Designing an antibody Fv against an actinomycete ferredoxin

How does an antibody grip a surface where greasy side chains, exposed backbone and charges of both signs lie close together? This site on an Actinomycetes ferredoxin, a strand beside a short helix, poses that problem: covering nonpolar atoms is favorable, but polar groups stripped of water need new partners. Every structure and binding outcome here comes from computation, and none from measurement.

Target: MGTAPGPAEDAAPVQVVCATAGLLLDVPADTAILEAVRRAGLDVPVACGDGGCGACETRVLEGTPDHRDGLLTAEERAVGETMMICVSRSATPRLVLDL

Starting binder: VH: EVQLVQSGAEVKKPGASVKVSCKASGYTFTGYSMHWVRQAPGQGLEWIGGIWPSDGLKIYRRKFQGRVTMTADTSTSTVYMELSSLRSEDTAVYYCARELKYAYDYWGQGTLVTVSS VL: DVQVTQSPSSLSASVGDRVTITCRSSQSVLYKGGKNLLSWYLHKPGKAPQLLIYEASNRASGVPDRFSGSGSGTDFTLTISSLQPEDFATYYCMQSRTVPSTFGQGTKVEIK

Co-folded model of the target and the binder:
Amino acid sequence: MGTAPGPAEDAAPVQVVCATAGLLLDVPADTAILEAVRRAGLDVPVACGDGGCGACETRVLEGTPDHRDGLLTAEERAVGETMMICVSRSATPRLVLDL
Amino acid sequence: EVQLVQSGAEVKKPGASVKVSCKASGYTFTGYSMHWVRQAPGQGLEWIGGIWPSDGLKIYRRKFQGRVTMTADTSTSTVYMELSSLRSEDTAVYYCARELKYAYDYWGQGTLVTVSS
Amino acid sequence: DVQVTQSPSSLSASVGDRVTITCRSSQSVLYKGGKNLLSWYLHKPGKAPQLLIYEASNRASGVPDRFSGSGSGTDFTLTISSLQPEDFATYYCMQSRTVPSTFGQGTKVEIK
């Protein structure tokens, strides 16, 4: 093996509903939600790609994000009204996004 | 030469399921998404959904949510579409199509699925 | 869903004629980079559809020069400059700017 793994990667597949577009995405564990959404043809801005700039911030209509960004405050993460879909995952098996 | 070869015609009763295959050749299978489009008799073309064989990402039109399942087998370069709970309005020719530059540059020959009561 | 309307629904023409088909999208298909995400297909019964034009004006590989596409935003045209016997078919436009991708109703080009 080339390197020791970093922090445990417990990413799971997630079902993402794009509520406005009328799409259901079965997103694999190793595919970023942003990547899946963009491949489905939706325009979501990306700049930094690491969750620090806010370009991929997306409103969450249902479900609980697993936040991995470096931008939101602890209070904002706890509320879960938005998430950085370029890096964050889901604590629930399904997310409904305002996309 | 790119080719997409689909499985043969199917006749089904309402409530059954059908699974259509699409075998790809002549290109790097994992380099492109594959989509399914259908045409009911006397109607236009309707997109159903797509799959990315590289990582298994799948997208489905909400109209078909819960009834359609797409899979890909990279060892045989084959994609599958299964449609369940068939209704008479699902009678159509089903096409697989490869996506390039937001268009479908190669299509399978089509598979007629007939749902008759 | 974005509505895509073709005109005419059908037409009769002779070999050698210039044929023009229009496609109107209910929303702009203009994408970043100045690309109009509209494609044209030829379809004959019992055969696979064939891509003719992508990004409104680019001919797909192997498509003869007599096929050309034009337009921007919401209004698009497919032109066949000199109709050949193999061109009698149904033609479809498709917008792919806004998911789900949607097709026009089709234009049947028949021999006169």
């Amino acid at each position: 093996m080339g390197t020791a793994p970093g922090p445990a990667e417990d990413a799971a597949p997630v079902q993402v509903v794009c509520a406005t577009a009328g799409l259901l995405l079965d997103v694999p564990a190793d595919t970023a939600i942003l990547e899946a959404v963009r491949r489905a043809g939706l325009d979501v801005p990306v700049a930094c790609g690491d969750g620090g700039c806010g370009a991929c911030e997306t409103r969450v209509l249902e479900g609980t994000p697993d936040h991995r960004d470096g931008l939101l405050t602890a209070e904002e993460r706890a509320v879960g009204e938005t998430m950085m879909i370029c890096v964050s995952r889901s604590a629930t098996p399904r997310l409904v996004l305002d996309l | 030469e790119v080719q997409l070869v689909q499985s043969g015609a199917e006749v089904k009763k309402p409530g059954a399921s059908v699974k259509v295959s699409c075998k790809a050749s002549g290109y790097t299978f994992t380099g492109y998404s594959m989509h399914w489009v259908r045409q009911a008799p006397g109607q236009g073309l309707e997109w159903i959904g797509g799959i990315w064989p590289s990582d298994g990402l799948k997208i489905y039109r909400r109209k078909f949510q819960g009834r359609v399942t797409m899979t890909a087998d990279t060892s045989t370069s084959t994609v599958y579409m299964e449609l369940s709970s068939l209704r008479s309005e699902d009678t159509a020719v089903y096409y697989c199509a490869r996506e390039l530059k937001y268009a479908y540059d190669y299509w399978g020959q089509g598979t007629l699925v007939t749902v008759s009561s | 869903d974005v509505q895509v309307t073709q005109s005419p629904s059908s037409l009769s023409a002779s070999v050698g004629d210039r044929v023009t088909i229009t496609c109107r999208s209910s929303q702009s298909v203009l994408y970043k980079g100045g690309k109009n995400l509209l494609s044209w297909y030829l379809h004959k019964p019992g055969k696979a559809p064939q891509l003719l034009i992508y990004e409104a004006s680019n001919r797909a590989s192997g498509v003869p020069d007599r096929f050309s596409g034009s337009g921007s935003g919401t209004d698009f045209t497919l032109t066949i400059s000199s109709l050949q016997p193999e061109d009698f078919a149904t033609y479809y436009c498709m917008q792919s700017r806004t998911v789900p991708s949607t097709f026009g109703q089709g234009t049947k080009v028949e021999i006169k």

Numbering is sequential along each chain, and residues marked heavy or light are the binder's. In the starting design, our first incumbent, heavy K58, Y60 and R62 form backbone hydrogen bonds with target D26, L24 and G22. Heavy W52, D55 and L57 surround target R39, while light V99 rests against target L23, G41 and L42.

Trial 1. Does binding improve with heavy W to Y at position 52 and light V to T at position 99?

Result: No, predicted binding declines. Heavy Y52 still lies against target R39 and hydrogen bonds to its backbone. Light T99 keeps target L23 and bonds to the backbone of A40, but leaves G41 and L42. The new bonds may not repay the lost nonpolar contact.

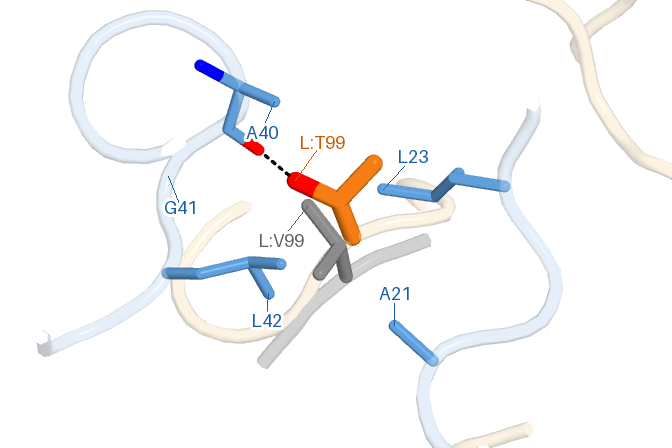
Light V to T at position 99 near target L23, A40 and L42, with the old side chain gray, the new orange and the target blue. These views use one predicted model apiece and draw its polar contacts as dashes; the text follows the consensus of the predictions, so the two can differ.

Trial 2. How would binding shift with heavy G to E at position 56 and light Y to M at position 31?

Result: It is predicted to weaken. Heavy G56 grazes target D26 and P28, light Y31 has no steady partner, and the variant cannot be placed reliably. Repulsion from target D26 is one possibility.

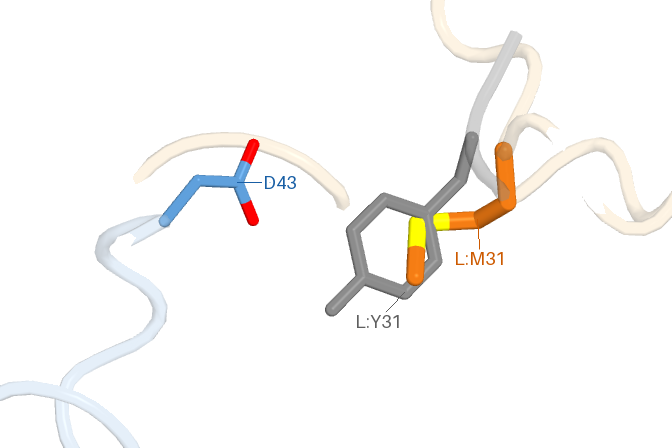
Light Y to M at position 31, overlaid on the earlier pose, with target D43.

Trial 3. With light Y to D at position 31 and light V to I at position 99, does the variant bind less well than the incumbent?

Result: No, about as well in the model. Light I99 keeps valine's contacts and adds target A40, while light position 31 stays unengaged. A slightly larger nonpolar branch seems tolerated, but the incumbent stays.

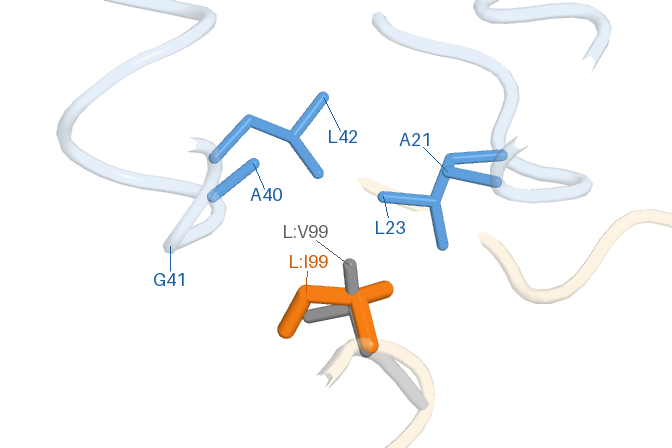
Light V to I at position 99 near target L23, A40, G41 and L42.

Trial 4. Do heavy G to D at position 56 and light Y to L at position 31 improve on the incumbent?

Result: No, computed binding declines. The binder sits differently, with light L31 against target E57 and heavy D56 lacking a steady partner. That new contact apparently does not make up for leaving the original arrangement.

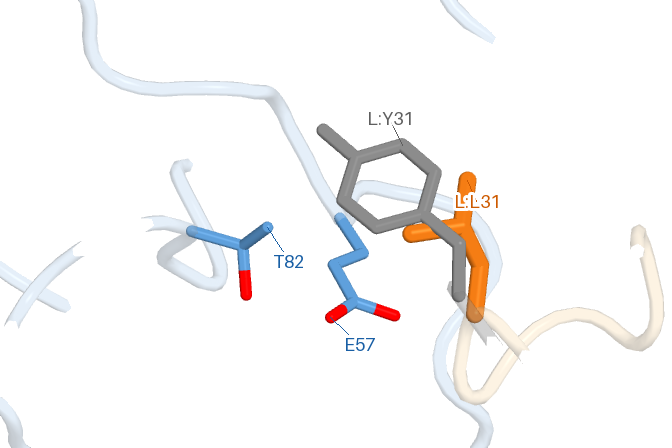
Light Y to L at position 31, with the old binder overlaid on the new pose, near target E57 and T82.

Trial 5. What happens with heavy G to S at position 56 and heavy L to T at position 57?

Result: Predicted binding weakens sharply. Heavy L57 nestles among target V27, P28, A36 and R39, and the variant finds no dependable pose. Shorter, more polar threonine may fill that space poorly, though the serine could contribute.

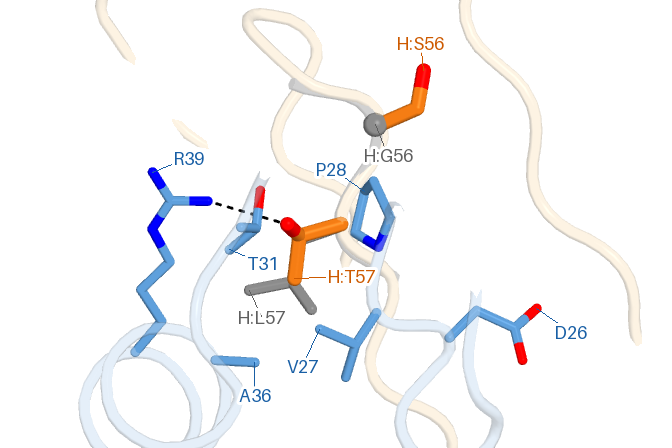
Heavy L to T at position 57 and G to S at position 56 near target V27, P28, A36 and R39.

Trial 6. Is binding poorer with heavy L to E at position 57 and light Y to T at position 31?

Result: Yes, far poorer by prediction. No clear pose emerges. Glutamate would carry charge into leucine's largely nonpolar niche, a cost that nearby target R39 may not offset.

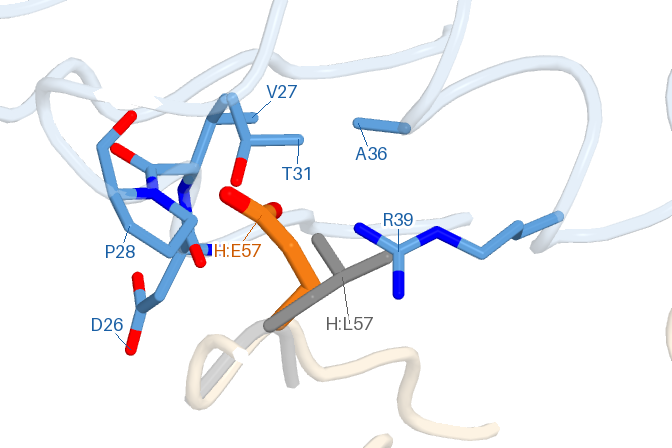
Heavy L to E at position 57, overlaid on the earlier pose, near target V27, A36 and R39.

Trial 7. Does the binder gain from heavy L to F at position 57 and heavy K to R at position 58?

Result: No, modelled binding falls steeply. The placement becomes uncertain. Arginine could in principle keep lysine's backbone bond to target D26, so suspicion falls on phenylalanine, perhaps too bulky for the niche.

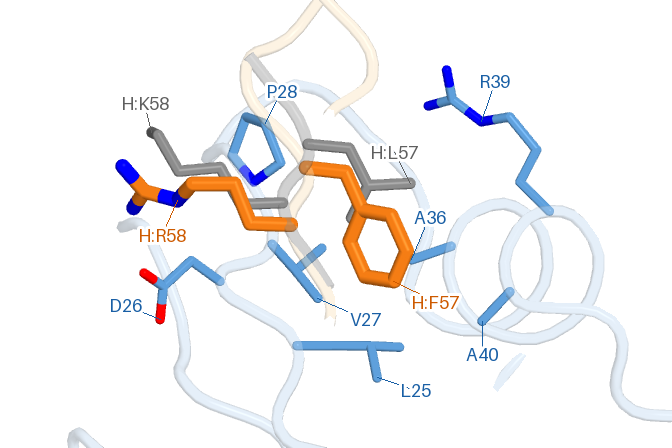
Heavy L to F at position 57 and K to R at position 58, overlaid on the earlier pose, near target D26, P28 and A36.

Trial 8. How would binding respond to heavy G to N at position 56 and light V to D at position 99?

Result: It is expected to weaken greatly. The complex has no settled arrangement. Aspartate would put a charge where valine meets target L23 and L42, a plausible penalty.

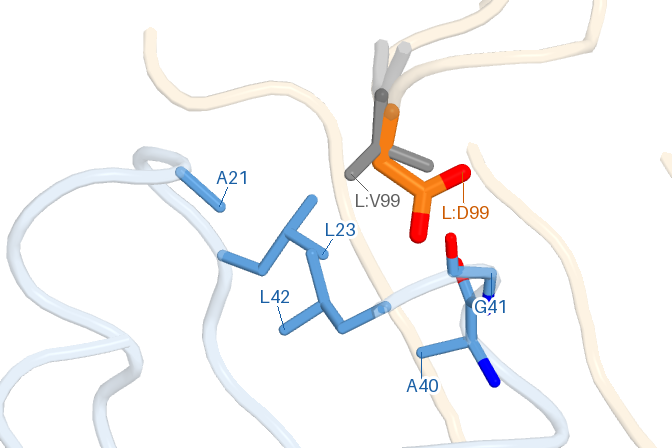
Light V to D at position 99, overlaid on the earlier pose, near target L23 and L42.

Trial 9. Does a variant with heavy L to V at position 57 and light V to Y at position 99 bind less well?

Result: Yes, much less well in the model. Both nonpolar contact points change, and no trustworthy pose remains. Valine may fall short of target A36, while tyrosine may crowd target L23.

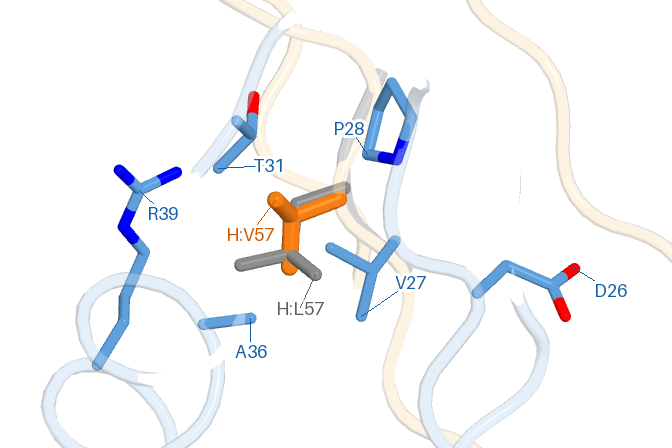
Heavy L to V at position 57 near target V27, P28 and A36.

Trial 10. Is binding improved by heavy W to Q at position 52 and light R to F at position 97?

Result: No, it is predicted to decline severely. The replacements remove the ring lying on target R39 and the charge paired with target D43. With the pose unresolved, either loss could be responsible.

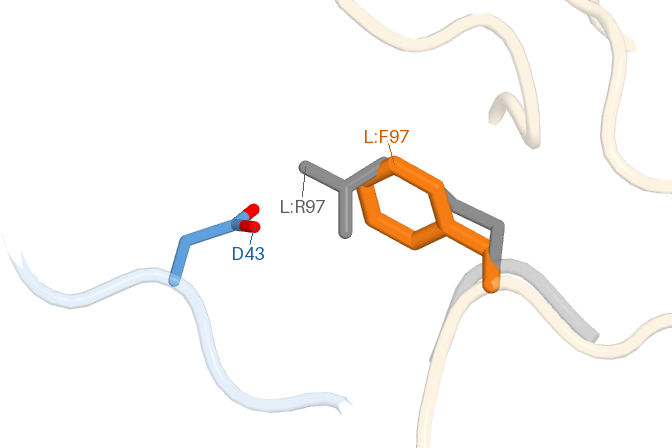
Light R to F at position 97, overlaid on the earlier pose, with target D43.

Trial 11. Which way would binding move with heavy G to L at position 56 and heavy L to E at position 100?

Result: It is predicted to strengthen, and both replacements enter the new incumbent. Heavy L56 only brushes target D26 and P28, as glycine does, and heavy position 100 has no steady contact before or after. The contacts do not explain the gain.

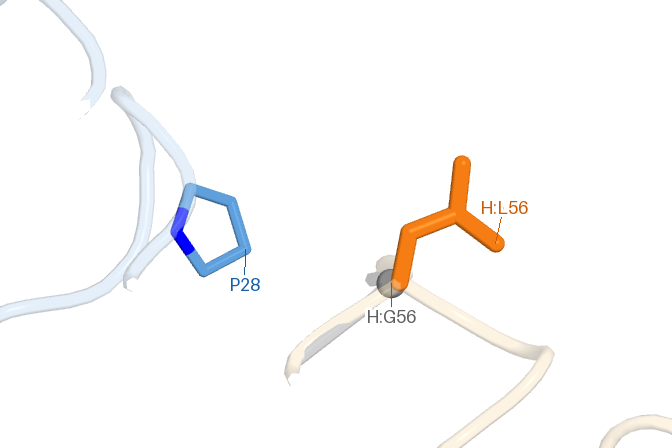
Heavy G to L at position 56 near target P28.

Trial 12. Is binding weaker than the incumbent's with heavy L to G at position 56 and heavy Y to H at position 102?

Result: Yes, far weaker by computation. The pose becomes unreliable, although heavy L56 hardly meets the target and heavy Y102 has no steady partner there. Since the starting design docks with glycine, histidine is the likelier cause, perhaps acting through loop shape.

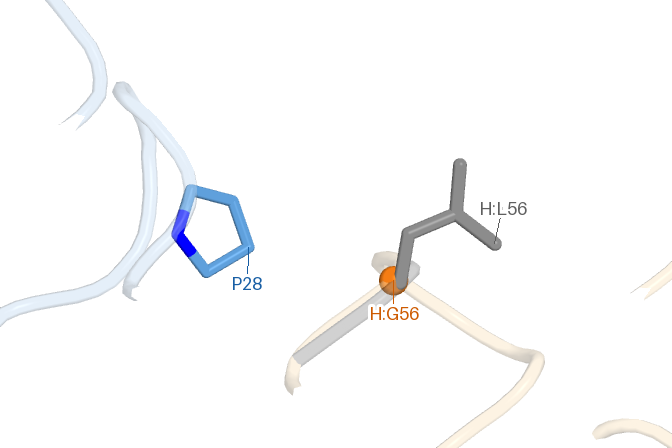
Heavy L to G at position 56 near target P28.

Trial 13. Do heavy L to F at position 57 and heavy I to F at position 59 help?

Result: No, predicted binding drops greatly. Heavy I59 lies against target L25 and A40, beside the niche holding heavy L57. The variant has no convincing placement, and two rings may overfill the space between strand and helix.

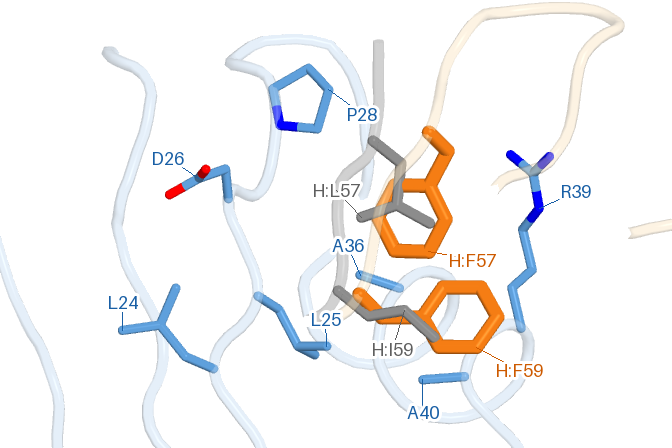
Heavy L to F at position 57 and I to F at position 59 near target L25, P28, A36 and A40.

Trial 14. How would binding change with heavy S to D at position 54 and heavy K to F at position 58?

Result: It weakens greatly in the model. Heavy S54 skims target R39 and heavy K58 lies against target D26, while the variant's pose is undetermined. Losing a positive charge near that aspartate may hurt, as may adding an acid beside heavy D55.

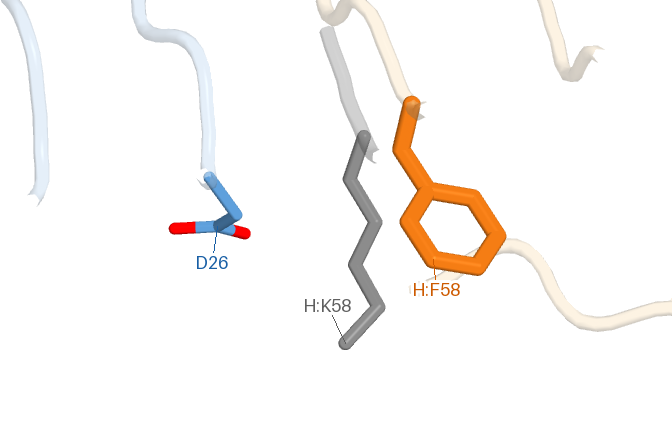
Heavy K to F at position 58 near target D26.

Trial 15. Does the binder fare worse with heavy L to Q at position 57 and light V to Y at position 99?

Result: Yes, expected binding is much weaker. No firm pose appears. Glutamine brings a polar amide to leucine's niche, and tyrosine may again be too large beside target L23 and L42.

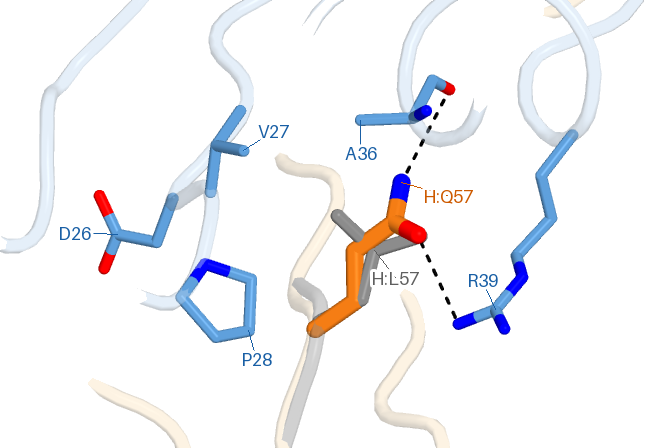
Heavy L to Q at position 57 near target V27, P28 and A36.

Trial 16. Does binding improve with heavy L to G at position 56 and light P to L at position 100?

Result: Yes, predicted binding improves greatly, and this variant becomes the incumbent. Light P100 only grazes target A21, whereas leucine settles against target L23, as heavy I59 now does too. Light R97 and V99 gain hydrogen bonds to the backbone of target G41 and A40, respectively. Light V99 leaves target L42, and heavy K58 keeps only its backbone bond to target D26. Heavy position 56 stays peripheral, so the new leucine looks the likelier cause, though neither replacement is tested alone.

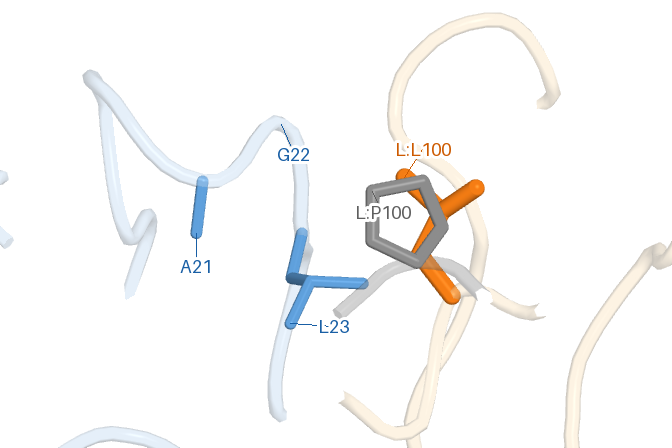
Light P to L at position 100 near target A21, G22 and L23.

The best design overall carries heavy L to E at position 100 and light P to L at position 100, with heavy G56 restored. It is predicted to bind far better than the start.

Final binder: VH: EVQLVQSGAEVKKPGASVKVSCKASGYTFTGYSMHWVRQAPGQGLEWIGGIWPSDGLKIYRRKFQGRVTMTADTSTSTVYMELSSLRSEDTAVYYCAREEKYAYDYWGQGTLVTVSS VL: DVQVTQSPSSLSASVGDRVTITCRSSQSVLYKGGKNLLSWYLHKPGKAPQLLIYEASNRASGVPDRFSGSGSGTDFTLTISSLQPEDFATYYCMQSRTVLSTFGQGTKVEIK

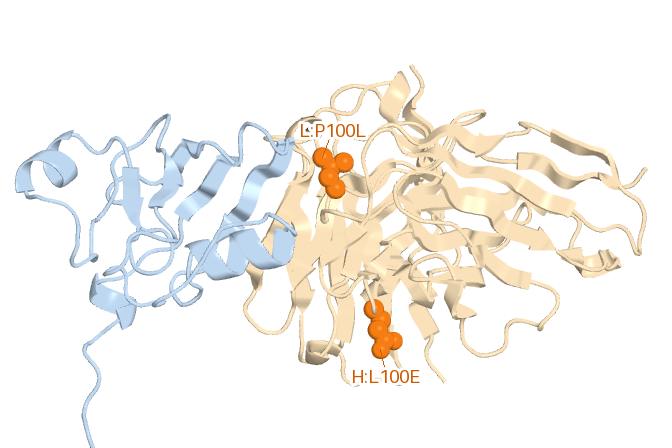
The final complex, with the target pale blue, the binder pale orange and side chains that differ from the start as orange spheres.

What, then, does this target want? The predictions favor nonpolar cover for target L23 from heavy W47 and I59 and light V99 and L100, with isoleucine tolerated at light position 99. They favor leucine at heavy position 57 and backbone pairing with the target strand through heavy K58, Y60 and R62. They also favor keeping the heavy W52 ring and heavy D55 acid at target R39, and the positive light R97 at target D43.

Because replacements come in pairs, the warnings are inferences. The predictions disfavor smaller, polar or aromatic substitutes for heavy L57, polar or aromatic residues at light position 99, acids at heavy position 56, and histidine in place of heavy Y102.